# Design review: a helical minibinder for a Vibrio YqcC-like protein

Target, a YqcC-like domain-containing protein from Vibrio (possibly a single domain of it): MVPYLPISSRFFFMSKYYQLNQSLNELEQCLKMLQLWQDRPPSVQDLSSQQPFAVDTLLPEQWLQWIFIPQMRQRMLTATVPSGFAMTPYFIEAWQDNPGYQPVIATLIKIEEHCRGA

Starting binder, 72 residues: MSEKEEYRKAYIHLEAYLFYARKMRKGKKLSPKEQREYDFAKREVDEFAEKKGIDGLELPFYIGKILSQPDQ

Backbone model:
């Protein structure tokens, strides 16, 4: 057991978004463990899609890595994290043939729970 | 029509749009009927987003917010 924590770590545990931050880190780790995490970004054009989930240009896992996770982390810094959203049906349907991706879906459910109605 | 019912209908169209968009991304062609359903769903989603001032990247967040509330 650590006999003490640095002052910055203590404030982090008291953060409004502590559980959300943990779930976003878990999401990133799930994507890496499943070899879905990319080292190089999609093209600027693909990232500029104005469609929901960038469904016309990005795979579901690409949208999570390159759009969702960065947006959520930025919004945590500015205290503009949205309350409530319904994203998991998209991934459930898109990954019907990929039961090994269930841990990602489970993590997305946790993220939705942490953002529900605060 | 209530705001919640309006969002519920928009979500139905979003699901249809996403279904056909993924089918086309897999390289499959839509039949003429499927193309009309895709065009309709996409138009309804675009019109809803414009009406609410929501871009497509934020649309899942706003629809989920309303649909997660109890009916009333």
């Amino acid at each position: 057991m650590v006999p003490y924590l640095p002052i910055s770590s203590r404030f982090f545990f008291m953060s409004k978004y502590y559980q959300l931050n943990q779930s976003l880190n878990e999401l990133e780790q799930c994507l890496k463990m499943l070899q879905l995490w990319q080292d190089r970004p999609p093209s600027v054009q693909d990232l500029s899609s104005q469609q929901p989930f960038a469904v016309d240009t990005l795979l579901p896992e690409q949208w999570l890595q390159w759009i969702f996770i960065p947006q959520m982390r930025q919004r945590m810094l500015t205290a503009t994290v949205p309350s409530g959203f319904a994203m998991t049906p998209y991934f459930i349907e898109a990954w019907q043939d990929n039961p090994g991706y269930q841990p990602v879906i489970a993590t997305l459910i946790k993220i939705e729970e942490h953002c529900r109605g605060a | 029509m209530s705001e919640k019912e309006e969002y519920r209908k928009a979500y139905i169209h979003l699901e249809a749009y996403l279904f056909y968009a993924r089918k086309m991304r897999k390289g499959k062609k839509l039949s003429p009927k499927e193309q009309r359903e895709y065009d309709f769903a996409k138009r309804e989603v675009d019109e809803f987003a414009e009406k609410k001032g929501i871009d497509g990247l934020e649309l899942p967040f706003y629809i989920g917010k309303i649909l997660s509330q109890p009916d009333q």

The site on the target included a loop from Q50 to L59, helical residues such as W63, I67, F68 and R75, and a stretch running from P82 to Y90, E93 and A94. All structures and binding effects described here were predicted by computation, and none was measured. Each design was made from, and compared with, the best binder so far, called the reference. Substitutions always refer to the binder, and target residues are marked as such.

## Binder helices 1 and 3

Design 1 combined L18->Y in helix 1 with F61->Y in helix 3. The starting binder could not be placed reliably on the target, so the contacts of the old residues were unknown. The pair was computed to be unfavorable. Its placement was also uncertain, leaving no structural explanation.

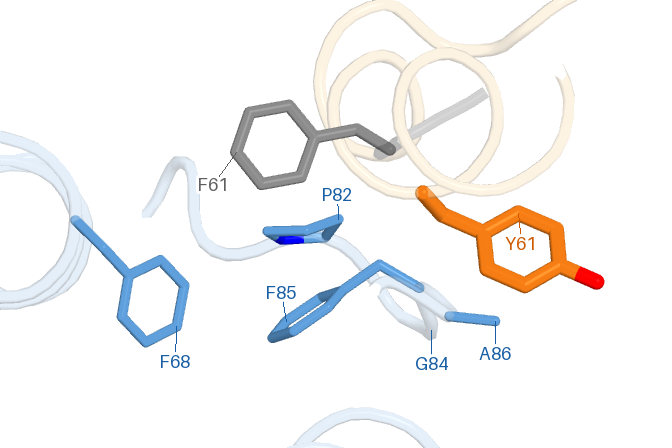
F61->Y, with the old side chain in gray, the new one in orange, and target F68, P82 and F85 among the residues in blue. The close-ups each come from a single predicted structure, whose polar contacts are dashed; only those that persist from model to model count as bonds in the text.

Design 2 made R22->F in helix 1, again with no known contacts to compare. Predicted binding stayed about the same. Trading a charge for an aromatic ring did not settle the binding mode, and the start remained the reference.

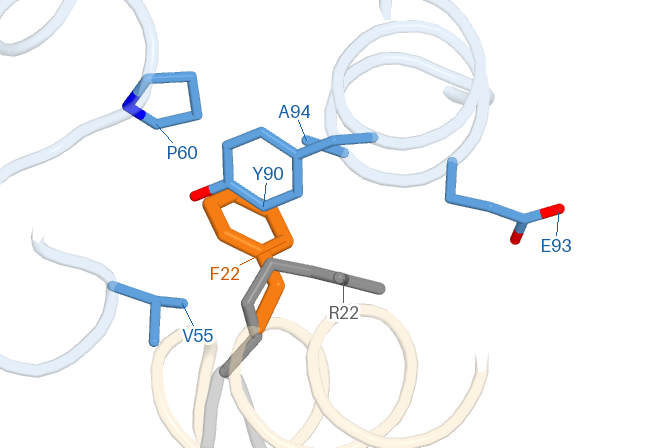
R22->F beside target V55, Y90, E93 and A94.

Design 3 paired E15->S with L18->Y, both in helix 1. It was a poorer predicted binder, still without a dependable placement. Tyrosine at 18 had now appeared in two unfavorable designs, though never alone.

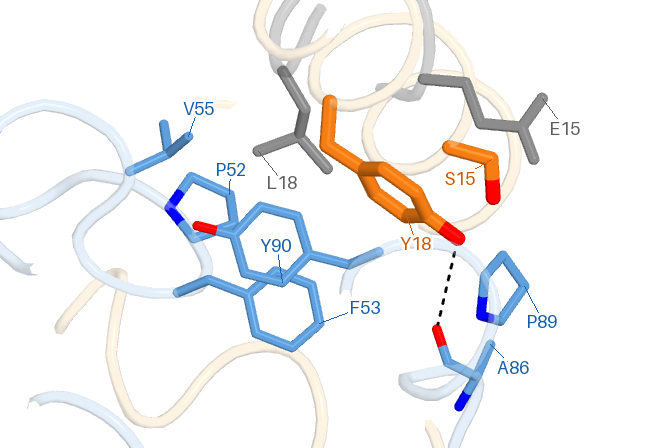
E15->S and L18->Y near target P52, F53, V55 and Y90.

## Around the target's Q50 to V55 loop segment

Design 4 introduced A49->M in helix 2, where the alanine's contacts were likewise unknown. The modelled interface improved, and this became the reference. The binder now had a credible position on the target, although M49 only grazed target Q50. The longer nonpolar side chain may have helped seat the helices, but so light a contact does not explain the gain.

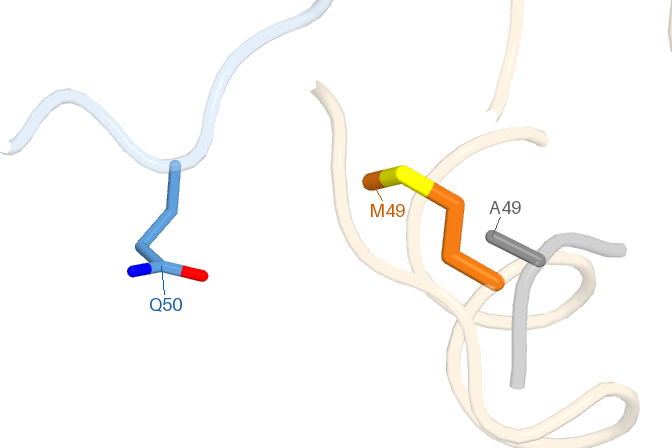
A49->M next to target Q50.

Design 5 made Y17->G in helix 1, where the tyrosine had hydrogen-bonded to target Q51 and lain against target Q51 and V55. The substitution was expected to reduce affinity sharply. The binder lost its defined placement. Glycine both removes a side chain and loosens a helix, and either could have mattered in this background.

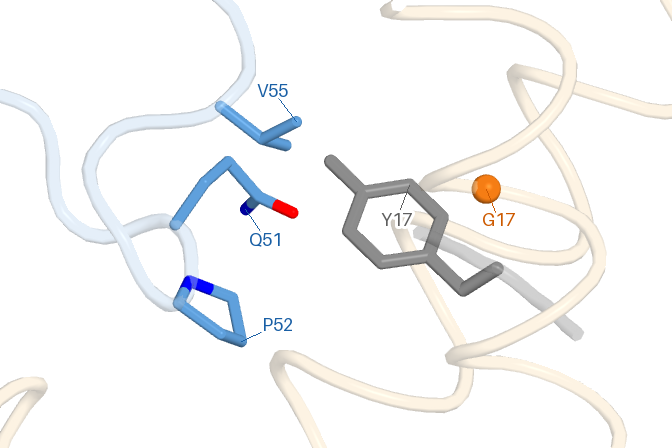
Y17->G with target Q51, P52 and V55.

Design 6 carried Q35->R, at a helix 2 position with no lasting target contact. Expected affinity was essentially unchanged. The arginine also stayed clear of the target, which probably explains the indifference, although elsewhere binder L67 came to rest on target A86.

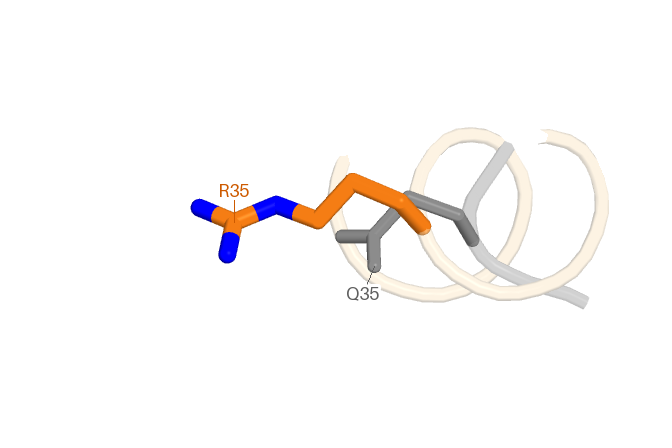
Q35->R, with no target residue near enough to be drawn.

Design 7 applied L59->F in helix 3, where the leucine had leaned on target P52. The change was computed to be neutral. Phenylalanine met the same proline, suggesting that either nonpolar side chain served. A hydrogen bond also appeared between binder Y11 and the backbone of target A86.

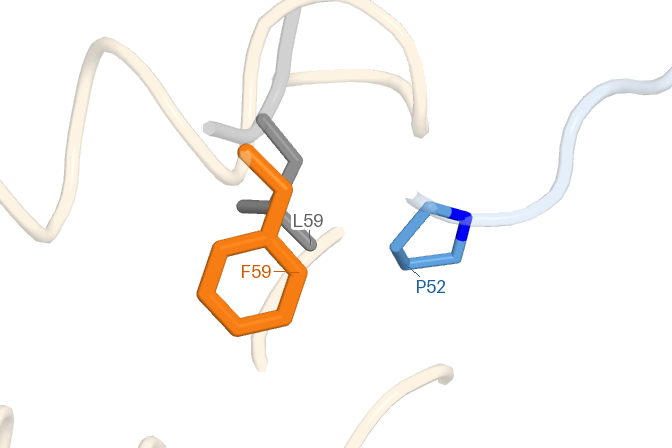
Binder L59->F beside target P52.

Design 8 made K42->A in helix 2, replacing a lysine that only brushed target Q51. The modelled interface deteriorated. Alanine made no persistent contact, while binder R25 gained a hydrogen bond to the backbone of target D56. These small shifts offered no clear reason for the loss.

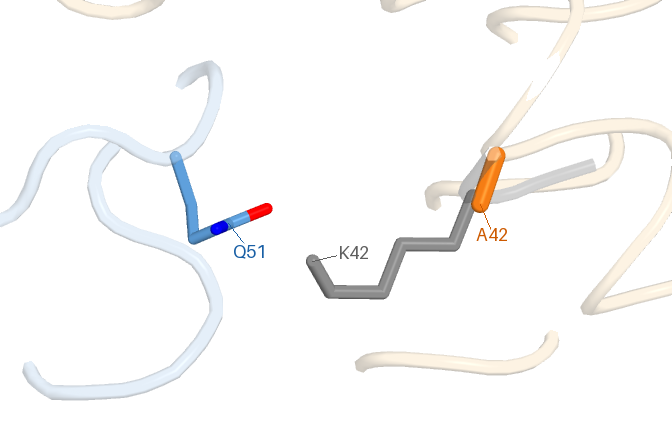
K42->A near target Q51.

Design 9 introduced L14->D in helix 1, where the leucine had sat against target P52. This was computed to be unfavorable, and the binding mode became uncertain. A carboxylate is costly to bury and was probably a poor partner for the nonpolar proline ring.

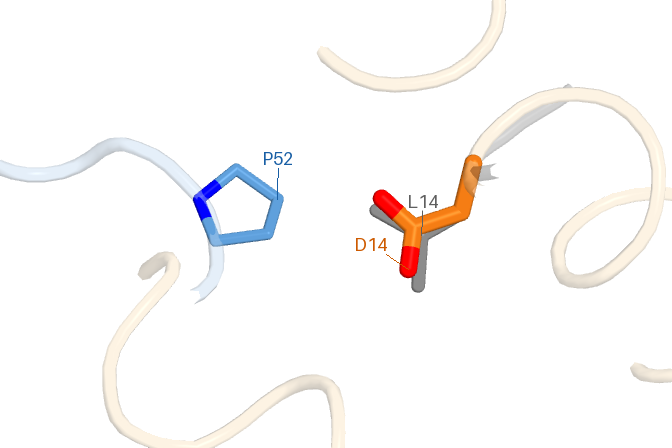
L14->D beside target P52.

## Between the target's loop and its G84 to A94 stretch

Design 10 joined Y17->L to G64->F. Y17 had engaged target Q51 and V55, while G64, in helix 3, had skimmed target G84, F85 and A86. The result was a poorer predicted binder with no reliable placement. Phenylalanine may have crowded the target, or the tyrosine's contacts may have been missed; the two effects could not be separated.

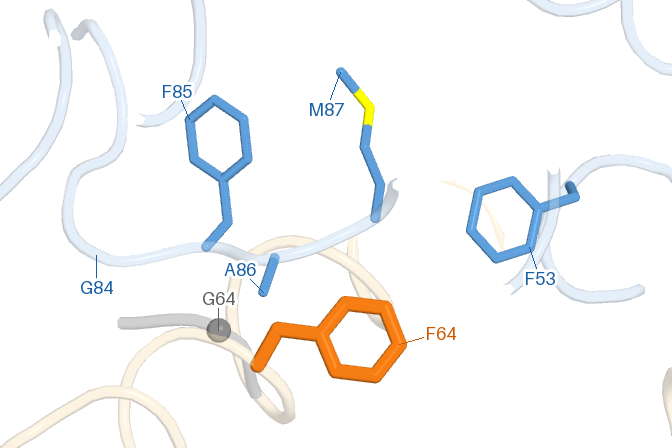
G64->F among target F53, G84, F85, A86 and M87.

Design 11 combined Y11->Q and R22->L in helix 1. Y11 had scarcely reached target P89, whereas R22 had lain on target Y90 and A94 and formed a salt bridge with target E93. Together the substitutions were expected to enhance affinity, and both entered the reference.

Q11 lightly touched target A86, and L22 nestled against target V55, Y90, E93 and A94. Binder R25 exchanged its packing against target L58 for a hydrogen bond to the backbone of target V55. Compact nonpolar packing may have outweighed the salt bridge, but neither substitution could be credited alone.

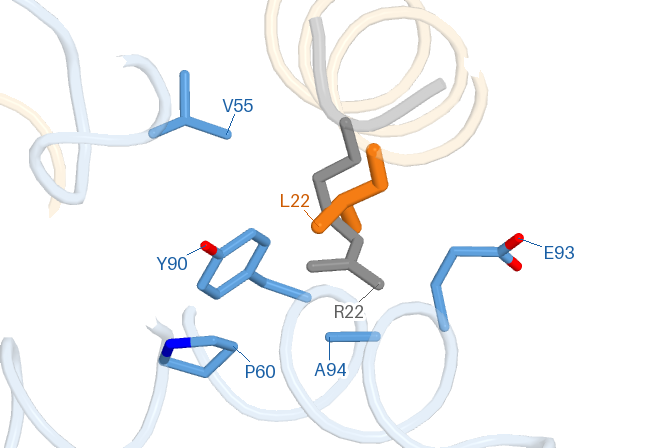
R22->L with target V55, Y90, E93 and A94.

Design 12 made L18->E, replacing a leucine that touched target F53, V55 and Y90. The substitution was expected to reduce affinity. Glutamate still reached the aromatic residues but lost target V55, and this largely hydrophobic patch probably offered little compensation for burying a charge.

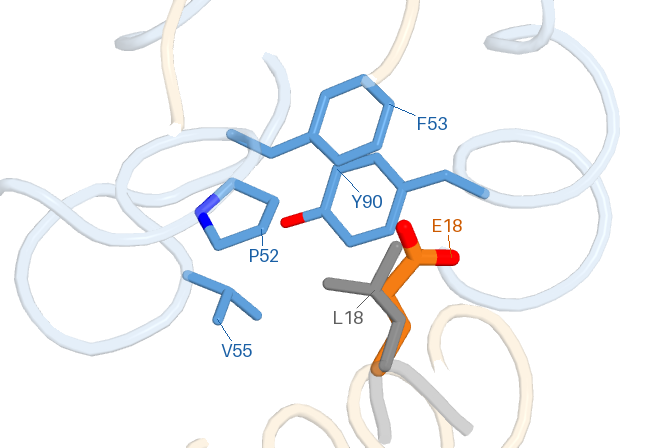
L18->E among target P52, F53, V55 and Y90.

## Helix 3, the target's F53 and W63, and the surrounding rim

Design 13 introduced P60->I in binder helix 3, where the proline had contacted target F53. The modelled interface improved greatly, making this the reference. Isoleucine spanned target P52, F53 and W63. Elsewhere, binder Y17 packed against target Q51, binder D46 hydrogen-bonded to that glutamine, and binder R25 reached target L59, while binder L59 left target P52. The branched side chain probably filled the hydrophobic patch more fully, and removing proline may also have steadied the helix.

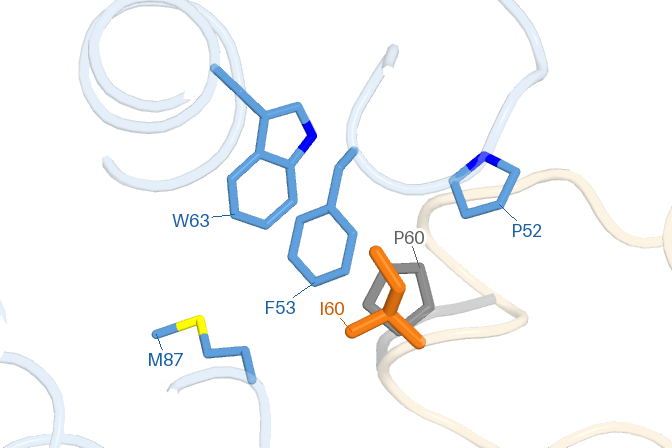
Binder P60->I with target P52, F53, W63 and M87.

Design 14 combined L22->R and I60->P. L22 had rested on target Y90, E93 and A94, and I60 on target P52, F53 and W63. The pair was computed to be strongly unfavorable. Arginine restored the salt bridge to target E93. Proline gained a backbone hydrogen bond with target A86 but packed only against target F53. Binder R25 and K26 lost their hydrogen bonds to the backbone of target V55 and E93, respectively. The polar contacts gained apparently could not repay these losses.

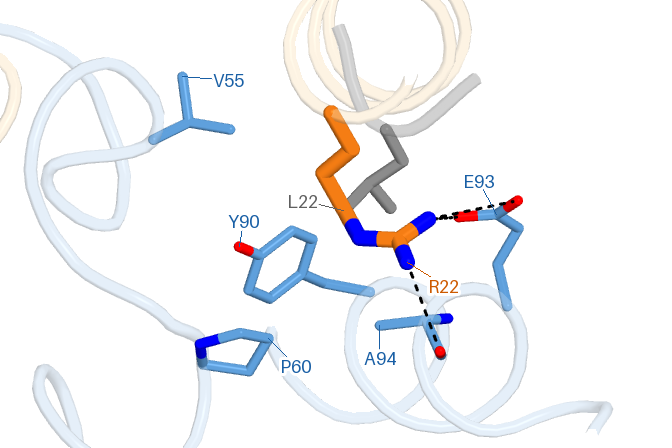
L22->R near target V55, Y90, E93 and A94.

Design 15 paired D55->P, in the loop before helix 3, with L57->I. D55 had grazed target Q50, and L57 had covered target W63, I67 and Q71. Predicted affinity hardly moved. P55 made no stable contact, both I57 and I60 lost target W63, and binder G56 lost its backbone hydrogen bond with target Q50. A new salt bridge from binder E58 to target R75 may have helped offset this.

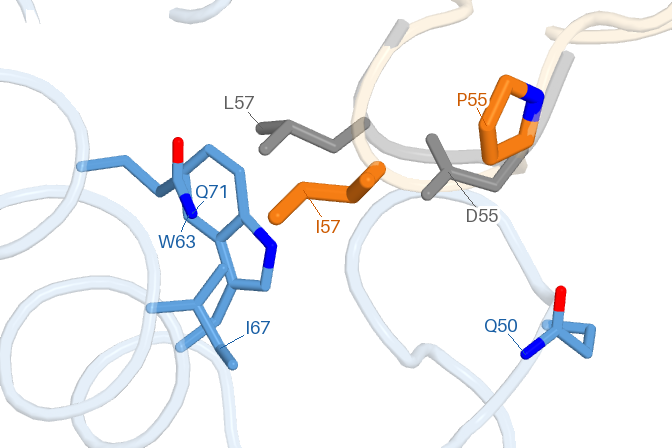
D55->P and L57->I with target Q50, W63, I67 and Q71.

Design 16 made M49->F and G56->F. In the reference, M49 lay against target P52, and G56 shared a backbone hydrogen bond with target Q50. The modelled interface deteriorated severely. Both rings touched target P52, and F56 also reached target F53, but the backbone bond disappeared. So did the hydrogen bond from binder D46 to target Q51 and the contact of binder I60 with target P52. The added bulk probably disturbed the fit around the loop, though either ring could have been responsible.

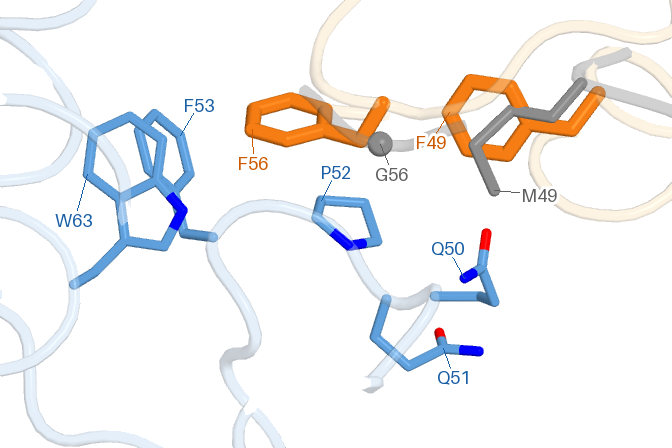
M49->F and G56->F around target Q50, Q51, P52, F53 and W63.

Design 17 combined D55->E and G64->S. The old residues had made only glancing contacts, D55 with target Q50 and G64 with target S83 to F85. This was computed to be roughly neutral. E55 hydrogen-bonded to target Q50, S64 met target F85 and A86, and binder K65 bonded to target S83 and G84. Binder L57 lost target I67 and binder I60 lost target W63, which may have cancelled those gains.

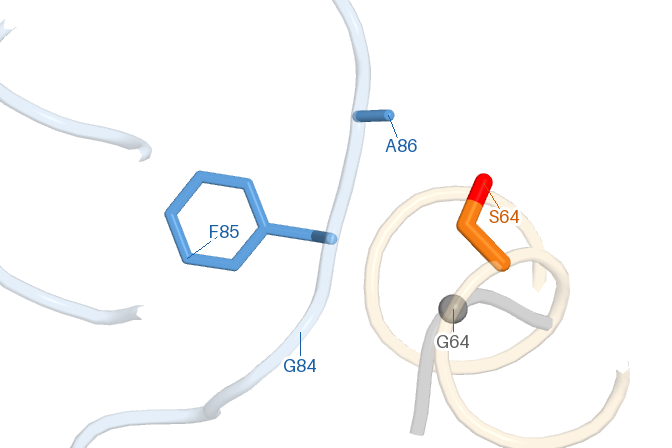
G64->S beside target G84, F85 and A86.

Design 18 carried Y17->N and D55->N. Y17 had hydrogen-bonded to target Q51 and lain across target Q51, P52 and V55, while D55 had just reached target Q50. The design was a comparable predicted binder. N17 merely brushed target Q51, and N55 target Q50. The ring thus seemed dispensable here, perhaps because the interface now had more support elsewhere than when glycine was tried.

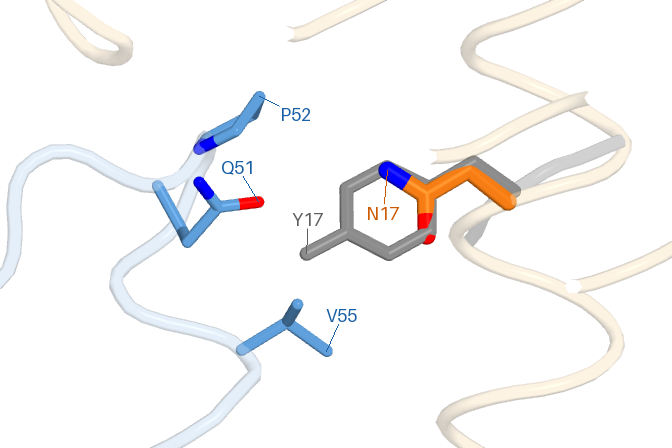
Y17->N with target Q51, P52 and V55.

Design 19 made E37->L, at a helix 2 position that had not engaged the target. Expected affinity stayed level. Leucine likewise found no partner, consistent with a position outside the interface, although binder L57 lost touch with target I67.

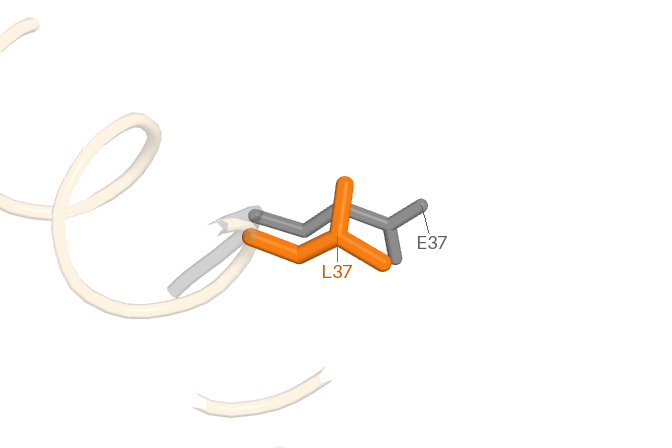
E37->L, with no target residue within drawing range.

## The interface as a whole

Design 13 was the best overall and a far better predicted binder than the start, carrying Y11->Q, R22->L, A49->M and P60->I.

Its sequence: MSEKEEYRKAQIHLEAYLFYALKMRKGKKLSPKEQREYDFAKREVDEFMEKKGIDGLELIFYIGKILSQPDQ

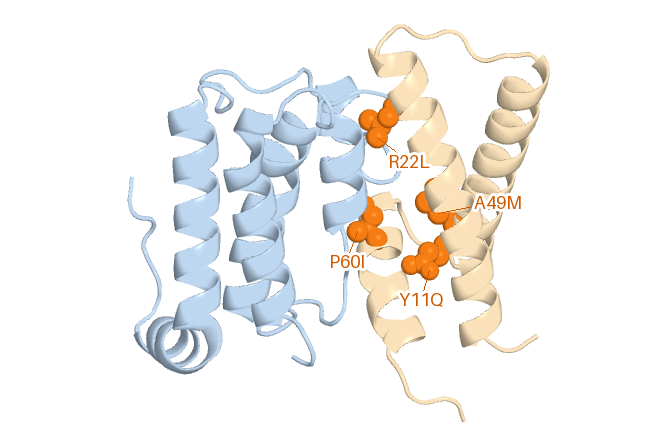
The whole complex, with the target in pale blue, the binder in pale orange, and side chains that differ from the start as orange spheres.

The predictions favored a binder that surrounded target P52, F53 and V55 with medium-sized nonpolar side chains: leucine at 14 and 18, methionine at 49 and especially isoleucine at 60, which also reached target W63. Leucine at 22, favored together with glutamine at 11, covered target Y90 and A94. Binder L57 and F61 extended the hydrophobic surface toward target I67, F68 and F85, though neither was varied alone.

Around this core, the modelled hydrogen bonds ran from binder Y17 and D46 to target Q51, and from binder R25, K26 and G56 to the target backbone. Lysine was preferred to alanine at 42, while positions 35, 37, 55 and 59 tolerated the changes tried. The predictions argued against acidic residues at 14 or 18, glycine at 17, proline at 60, and phenylalanines at 49 and 56 together. Extra polar contacts brought no predicted benefit when they came at the expense of hydrophobic packing.